The target was FliW, a flagellar assembly protein from Deefgea, and the sequence used may represent just one domain of it. The binding site took in strand residues such as Trp48, Thr60, Val62 and Leu97, the helical Arg66 and Leu67, and several loops, including the stretch from Arg99 to Val107.

Target sequence: MQVYPSRFGQIEVDPETIIQFPLGIPGFEDCKNYKLLHEEKPNPKVLWLQSLDDAAVLFTLVETERLGLNYALTLSDAECQTIELTAPSDAKLFLILSRPEGGAISVNTNAPLVINLNTRKGLQKIDVKADIVFRNA

The binder was a 116-residue nanobody, which started as: EVQLQASGGGLVQAGGSLRLSCAASRSTDDTLADGWYRQAPGKQRELVASILGGRLKEYPDSVKGRFAISRDNAENTVYLQMNSLKPEDTAVYYCNTLDDDLRDFWGQGTQVTVSS

Computed backbone of the complex, before any changes:
């Protein structure tokens, strides 16, 4: 366990739970190590991706499955190698809540984070199209 | 369907305080974001406070240190505490909630007027 500063105070991090973004996230390329945080409750709606390299860098995330979004997503061989993705079921997609300049708070559906939960490596894929699929209740 | 009711506006002297309330018609425990926006005549609407995921609070520099957003989940109500008010804060204030279907719900607005 290591202690890191964060937007929520000091946090203890098990090194085996660190998520790496080998290429960083666009605009934050120097931040490569993250901790995924959530409230301890059943079915939390949001997660927080806290940079361990810069405590001021924090992203609020929503899983795409919770939003009923369907992505026809194709990763290149290089992208799959970057996150060591060998099976589509190992990838989890997340969207960042953002405040666009001058606009309302929204979810950027065109630039999901793709995280391989087995290897704990991720990337952000830009210029993605999403189809909205309503789930049956 | 969620309906939002904004209240608490009024006339206040510069340096004073007001507390705005935004009551939701049903439970909103799992909303993605809550926000307060304002629009003065002839100006674009602007965000003045937000809560992301019920926990992360953000403010623009123009109100940071003077405004505080909070949420009472038991009452399904979001508050905006406004302190050290200035004439420039005069506007109609709107509350907004973004739900997990990516739908925005807006309150009808409440007028805040700050006299010098």
């Amino acid at each position: 366990m290591q202690v890191y500063p964060s937007r929520f105070g000091q946090i203890e991090v098990d090194p085996e739970t660190i998520i790496q973004f080998p290429l960083g996230i666009p605009g934050f390329e120097d931040c490569k190590n993250y901790k995924l945080l959530h409230e301890e409750k059943p079915n939390p709606k949001v997660l927080w991706l806290q940079s361990l390299d810069d405590a001021a860098v924090l992203f609020t995330l929503v899983e795409t499955e919770r939003l009923g979004l369907n992505y026809a997503l194709t990763l290149s061989d290089a992208e799959c190698q970057t996150i060591e993705l060998t099976a589509p079921s190992d990838a989890k997609l997340f969207l960042i809540l953002s405040r666009p300049e001058g606009g309302a708070i929204s979810v950027n559906t065109n630039a999901p984070l793709v995280i391989n939960l087995n290897t704990r490596k991720g990337l952000q894929k830009i210029d993605v199209k999403a189809d909205i699929v309503f789930r049956n209740a | 369907e969620v309906q939002l009711q904004a209240s608490g506006g009024g006339l206040v002297q510069a340096g004073g305080s007001l507390r705005l309330s935004c009551a939701a018609s049903r439970s909103t425990d799992d909303t993605l974001a809550d926000g307060w926006y304002r629009q003065a005549p002839g100006k674009q609407r602007e965000l003045v406070a937000s809560i992301l995921g019920g926990r992360l609070k953000e403010y623009p520099d123009s109100v940071k240190g003077r405004f505080a957003i909070s949420r009472d989940n038991a009452e399904n109500t979001v508050y905006l505490q406004m302190n050290s008010l200035k004439p420039e804060d005069t506007a109609v204030y709107y509350c907004n909630t973004l739900d997990d279907d990516l739908r925005d719900f807006w309150g009808q607005g409440t007028q805040v007027t700050v006299s010098s």

Nothing was tested at the bench, so all structures and effects on binding are model predictions. Residues are numbered sequentially along each chain, not by an antibody scheme. Each variant was built on and compared with the best design so far, called the template.

The first substitution was leucine 32 to phenylalanine in CDR1, where the leucine rested against the target's Val62. The calculation strongly disfavored it. No reliable binding pose emerged, possibly because a rigid aromatic ring did not fit the space available to leucine.

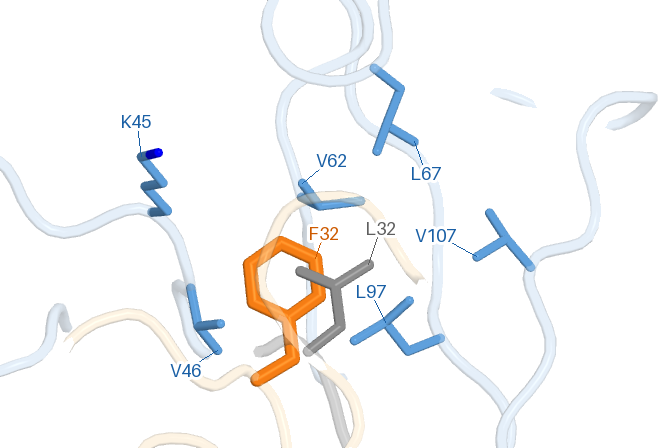
Leucine 32 to phenylalanine near the target's Val46, Val62 and Leu97, with the old side chain gray, the new one orange and target residues blue. Each close-up shows one of several predicted models, with close polar atoms joined by dashes; the discussion ignores those that don't recur across predictions.

Next, leucine 32 to glycine was paired with glycine 53 to tyrosine, at a CDR2 position that grazed the target's Val46 and Trp48. This was predicted to be very damaging, and the model could not place the binder with confidence. Lost hydrophobic packing at 32 or crowding at 53 could each have been responsible.

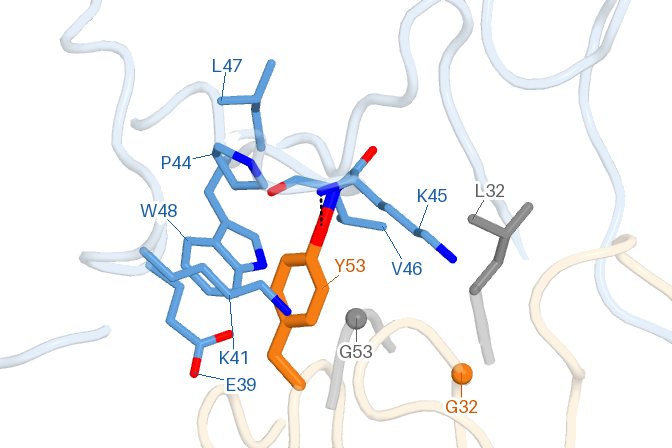
Leucine 32 to glycine and glycine 53 to tyrosine, with the target's Lys45, Val46 and Trp48.

Serine 50 to glycine trimmed a CDR2 residue that only brushed the target's Ile105. The calculation favored it, and it became the template. Gly50 itself hardly touched the target, but the binder's Asp34 backbone and Tyr37 now hydrogen-bonded to the target's Arg99, while Tyr37 traded its contacts with Ala104 and Ile105 for a bond to the Gly103 backbone. Removing the side chain probably made room for the arginine.

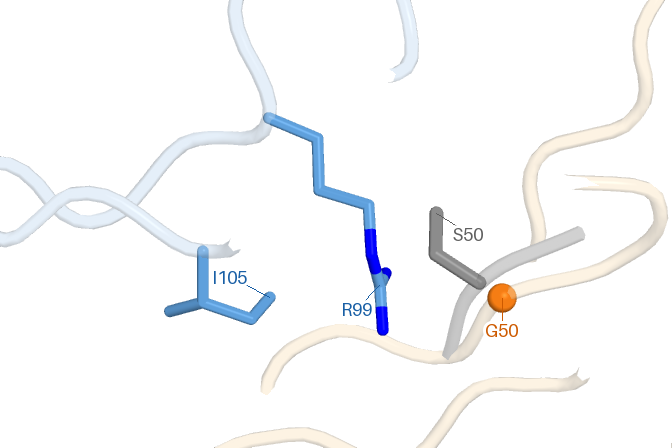
Serine 50 to glycine, beside the target's Arg99 and Ile105.

Leucine 52 to aspartate replaced a CDR2 side chain lying against the target's Thr60 and Leu97. It was predicted to be highly advantageous and was carried forward. Asp52 kept the packing on Thr60, added a hydrogen bond to it and formed a salt bridge with Arg99. The binder's Ile51 backbone also bonded to Arg99, and Ala33 picked up Leu97, although Tyr37 lost its new hydrogen bonds. A carboxylate probably suited this spot because it could satisfy both a hydroxyl and a positive charge, which leucine could not.

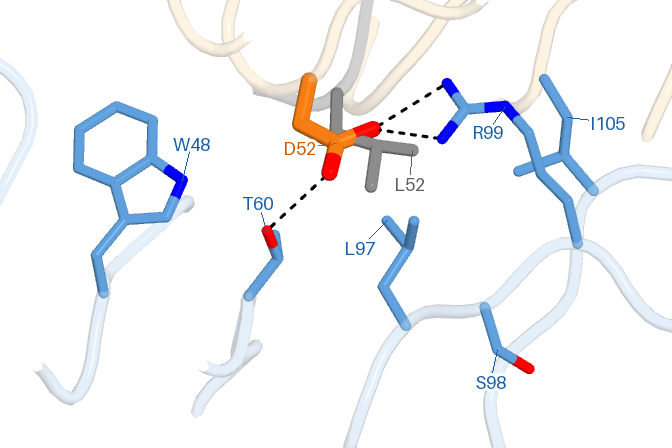
Leucine 52 to aspartate, among the target's Thr60, Leu97 and Arg99.

Glutamate 58 to aspartate shortened a CDR2 residue that by then only skimmed the target's Arg7. The change was predicted to be tolerated, with no real gain, and the template stayed. The aspartate was just as marginal a contact, suggesting that little depended on the length of this acid.

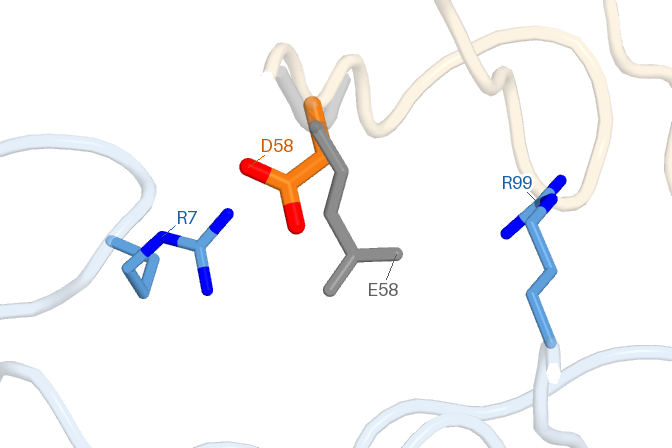
Glutamate 58 to aspartate, with the target's Arg7 and Arg99.

In CDR3, aspartate 104 to leucine altered a residue that sat against the target's Ala104. This variant was disfavored. The leucine made only glancing contact with Ala104 and Ile105, and although the binder's Tyr37 gained contacts, the bond from Ile51 to Arg99 and some packing by Ala33 and Asn96 were lost. The greasier side chain seemed to shift the interface without finding a pocket of its own.

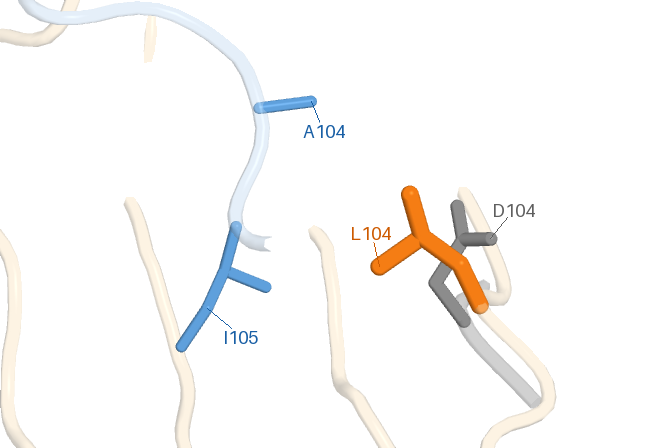
Aspartate 104 to leucine, next to the target's Ala104 and Ile105.

Glycine 35 to tyrosine added a ring where CDR1 came just within reach of the target's Arg99 and Ile105. The predicted damage was severe. No credible pose was found, most likely because there was no room for so large a group.

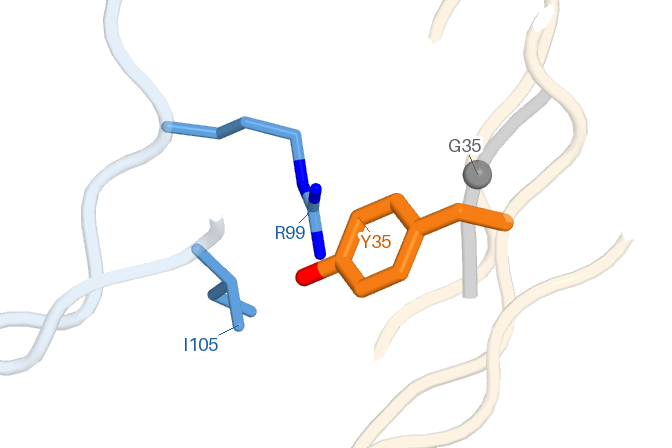
Glycine 35 to tyrosine, facing the target's Arg99 and Ile105.

Aspartate 34 to tyrosine came together with leucine 102 to isoleucine. The aspartate's backbone bonded to the target's Arg99, and the leucine lay on Leu67, Leu69 and Val107. The pair was heavily disfavored. Both new residues kept those contacts, but the binder's Asp52 lost its salt bridge to Arg99 and the CDR1 packing rearranged. The missing bridge may explain the result, though neither substitution could be singled out.

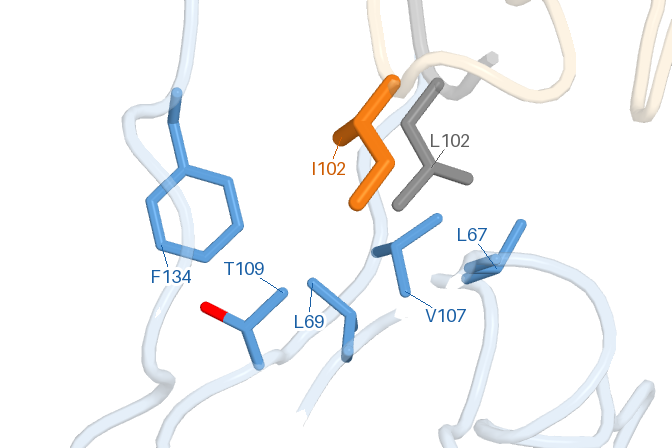
Leucine 102 to isoleucine, against the target's Leu67, Leu69 and Val107.

Another variant combined arginine 55 to isoleucine with aspartate 101 to serine. The arginine leaned on the target's Phe8 and Trp48, while the aspartate scarcely reached Phe134. The calculation favored the pair, and both entered the template. Ile55 packed against Glu39 and Trp48, and Ser101 had no consistent contact. The target's Lys45 swapped a salt bridge with the binder's Asp100 for a hydrogen bond to the Asp29 backbone. A compact hydrophobic side chain plausibly suited the tryptophan, but the credit could not be divided.

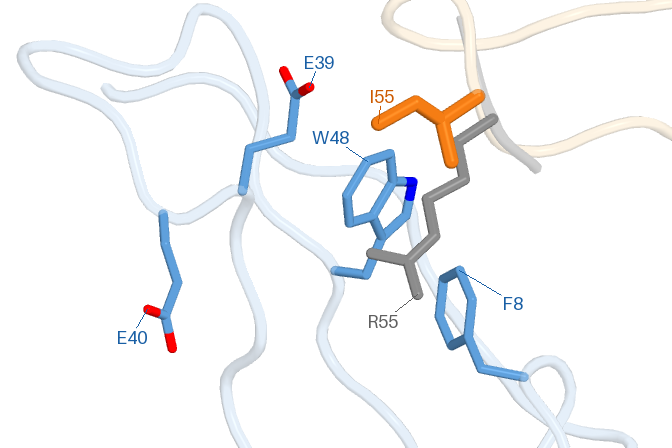
Arginine 55 to isoleucine, with the target's Phe8, Glu39 and Trp48.

Aspartate 30 to tyrosine, at a position in faint contact with the target's Lys45, was then tried with isoleucine 55 to arginine, replacing the residue on Glu39 and Trp48. This was predicted to be damaging. Tyr30 found no steady partner, Arg55 returned to Phe8 and Trp48, and Lys45 went back to the binder's Asp100. That fitted a preference for isoleucine at 55, although the tyrosine might also have contributed.

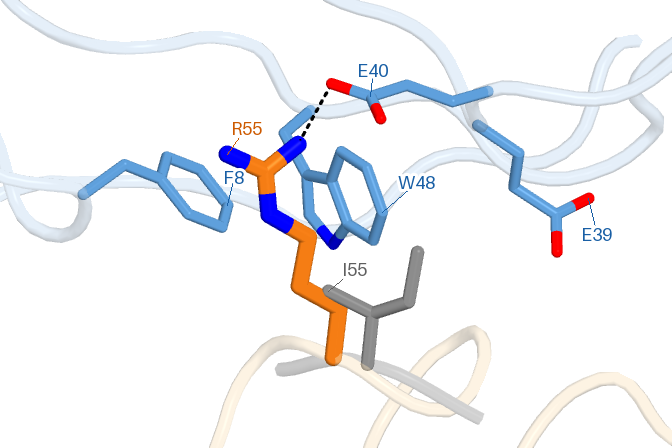
Isoleucine 55 to arginine, near the target's Phe8, Glu39 and Trp48.

Threonine 31 to isoleucine and aspartate 104 to asparagine changed residues that respectively grazed the target's Lys45 and rested on its Ala104. The calculation was essentially indifferent, so neither was kept. Ile31 remained peripheral, and Asn104 hydrogen-bonded to the Ile105 backbone. The binder's Glu58 gained a salt bridge to Arg99, while Asn96 and Leu98 each lost some packing, so gains and losses may have cancelled.

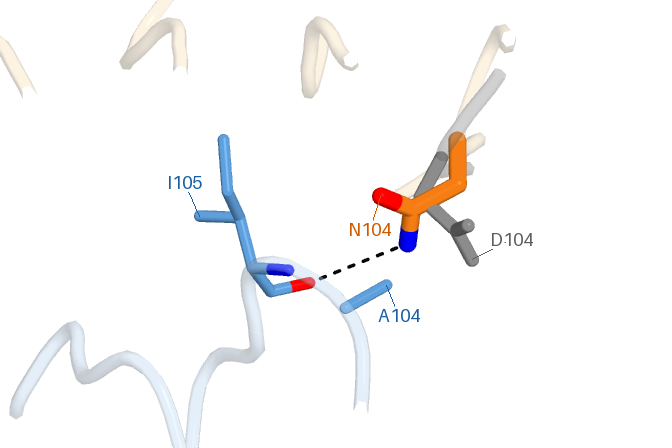
Aspartate 104 to asparagine, beside the target's Ala104 and Ile105.

Asparagine 96 to leucine replaced a CDR3 residue that nestled against the target's Ala104 and Ile105 and hydrogen-bonded to the Ile105 backbone. It was disfavored by the calculation. Leucine kept the packing but could not make the bond, and the binder's Leu98 and Asp104 lost contacts too. The amide probably helped hold CDR3 in register with this loop.

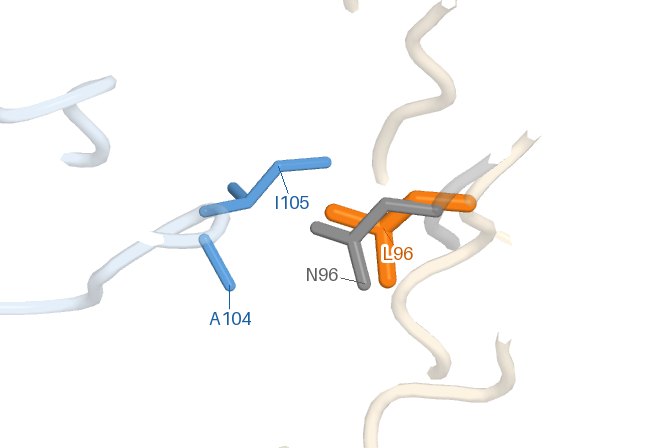
Asparagine 96 to leucine, with the target's Ala104 and Ile105.

Glycine 35 to aspartate was combined with aspartate 52 to glutamate. The glycine lightly touched the target's Ile105, and the aspartate engaged Thr60 and Arg99. The model predicted a large loss. Both new acids formed salt bridges with Arg99, and Glu52 still bonded to Thr60, yet the binder's Asp34 and Ile51 backbones lost their bonds to the arginine. One or both larger side chains may have displaced it, in which case the extra charge pairing was a poor trade.

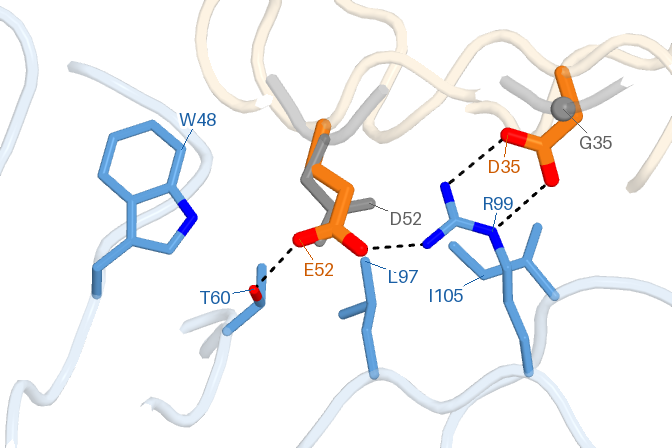
Glycine 35 to aspartate and aspartate 52 to glutamate, around the target's Thr60, Arg99 and Ile105.

Asparagine 96 to tryptophan, at the position bonded to the target's Ile105 backbone, was tested with aspartate 100 to methionine, on the fringe of Arg66 and Leu67. The calculation strongly disfavored them. Met100 packed on both helical residues, but Trp96 lost the hydrogen bond and the Ala104 contact, and the binder's Ala33 came away from Leu97 and Ile105. Given the leucine result, position 96 was the likelier cause, though it was not isolated here.

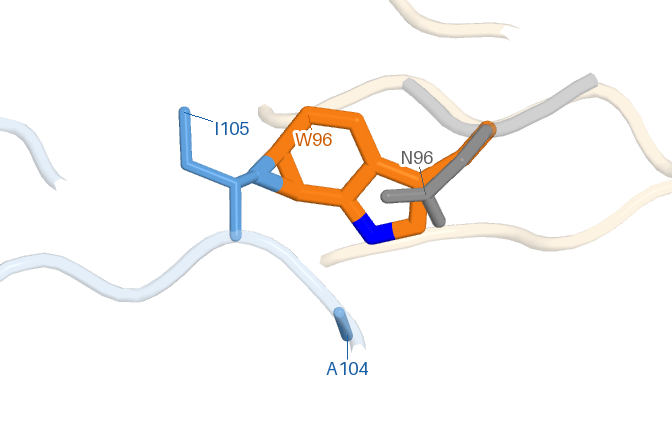
Asparagine 96 to tryptophan, next to the target's Ala104 and Ile105.

Aspartate 100 to glutamate lengthened that same residue at the edge of the target's Arg66 and Leu67. It was predicted to be neutral and was not adopted. Glu100 reached Arg66 to form a salt bridge, and the binder gained polar contacts to Lys45 and Arg99, while its Leu32 left Val46. Peripheral salt bridges often add little, since water solvates those charges well.

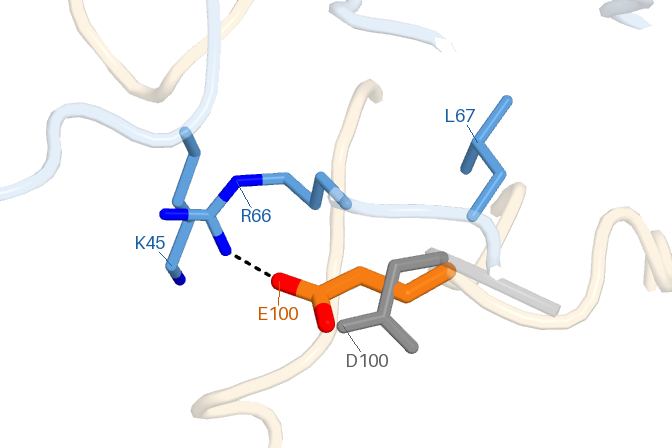
Aspartate 100 to glutamate, with the target's Lys45, Arg66 and Leu67.

Aspartate 34 to serine changed a residue whose contact with the target's Arg99 ran through its backbone. The substitution was predicted to be damaging. That bond survived, the target's Lys45 switched from the binder's Asp29 to Asp100, and Ser101 gained packing on Phe134. These contacts did not clearly explain the loss.

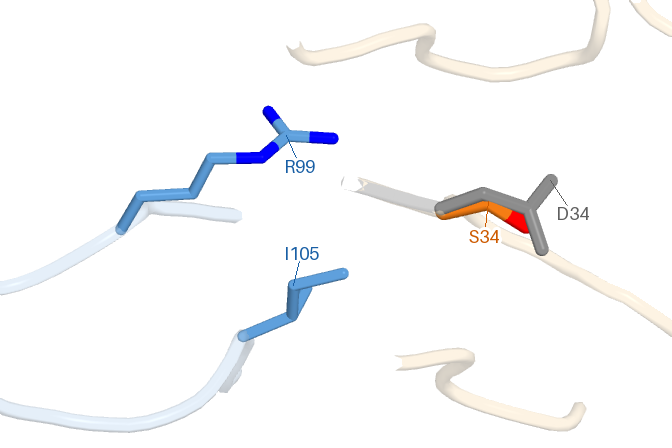
Aspartate 34 to serine, near the target's Arg99 and Ile105.

Leucine 56 to valine shortened a CDR2 side chain resting on the target's Phe8 and Trp48. The model tolerated it without preferring it, leaving the template unchanged. Valine kept both contacts and added Leu58, and the binder's Lys57 backbone bonded to Arg7. Either aliphatic residue apparently covered this aromatic patch adequately.

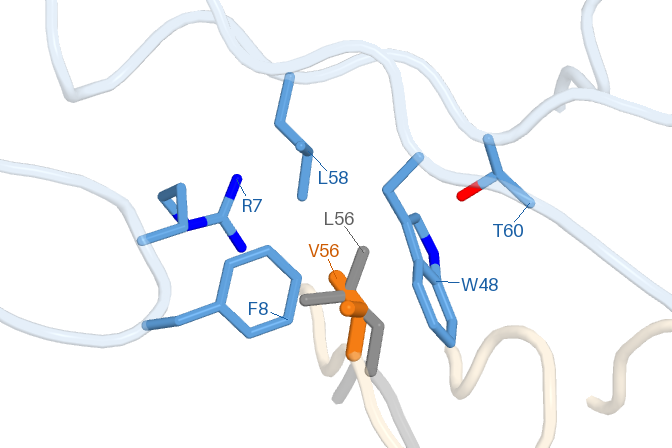
Leucine 56 to valine, against the target's Phe8, Trp48 and Leu58.

Glycine 50 to arginine put a long, positive side chain where the binder had only just met the target's Arg99. It was strongly disfavored. Arg50 packed on Arg99 and Ile105 and bonded to the Ser98 backbone, but the binder's Asp34 and Leu47 lost their hold on Arg99. Since serine had also fared worse than glycine, filling this space was probably the problem, perhaps compounded by charge repulsion.

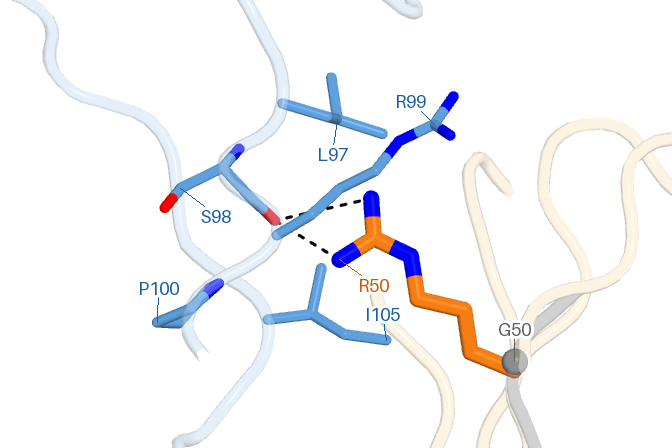
Glycine 50 to arginine, with the target's Ser98, Arg99 and Ile105.

The best design overall carried serine 50 to glycine, leucine 52 to aspartate, arginine 55 to isoleucine and aspartate 101 to serine. The calculation favored it over the start by a wide margin and modelled its interface with confidence.

Its sequence was: EVQLQASGGGLVQAGGSLRLSCAASRSTDDTLADGWYRQAPGKQRELVAGIDGGILKEYPDSVKGRFAISRDNAENTVYLQMNSLKPEDTAVYYCNTLDDSLRDFWGQGTQVTVSS

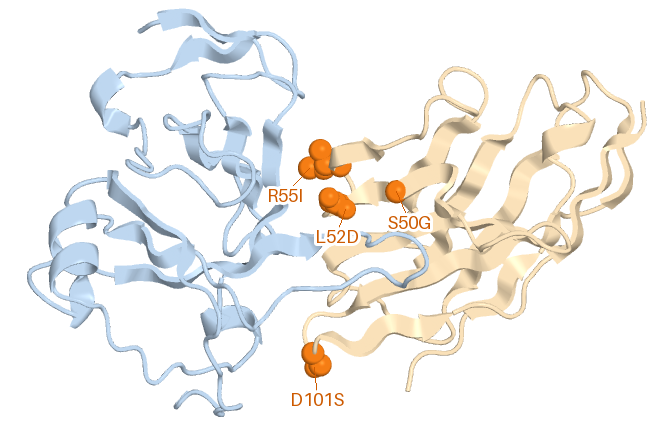
The whole final complex, with the target pale blue, the binder pale orange and the side chains that differ from the start as orange spheres.

Above all, the predictions favored a binder that accommodated the target's Arg99. That meant glycines at binder positions 35 and 50 to leave room, backbone hydrogen bonds from 34 and 51, and an aspartate at 52 engaging both Arg99 and Thr60. Aspartate was also preferred at 34, for unclear reasons. Along the target's Ala104 and Ile105, they favored a hydrogen-bonding asparagine at 96 and a small polar residue at 104.

The hydrophobic patches were best served in the models by medium-sized aliphatic side chains: Leu32 on the target's Val46 and Val62, Ile55 and leucine or valine at 56 on Trp48, and Leu102 on Leu67 and Val107, though the evidence for 55 and 102 came only from paired substitutions. The calculations argued against aromatic bulk at 32 or 35, a large positive residue at 50, and hydrophobic replacements at 96 or 104. Extra salt bridges brought no predicted benefit at the rim, and they did not rescue a variant that had lost the backbone bonds to Arg99.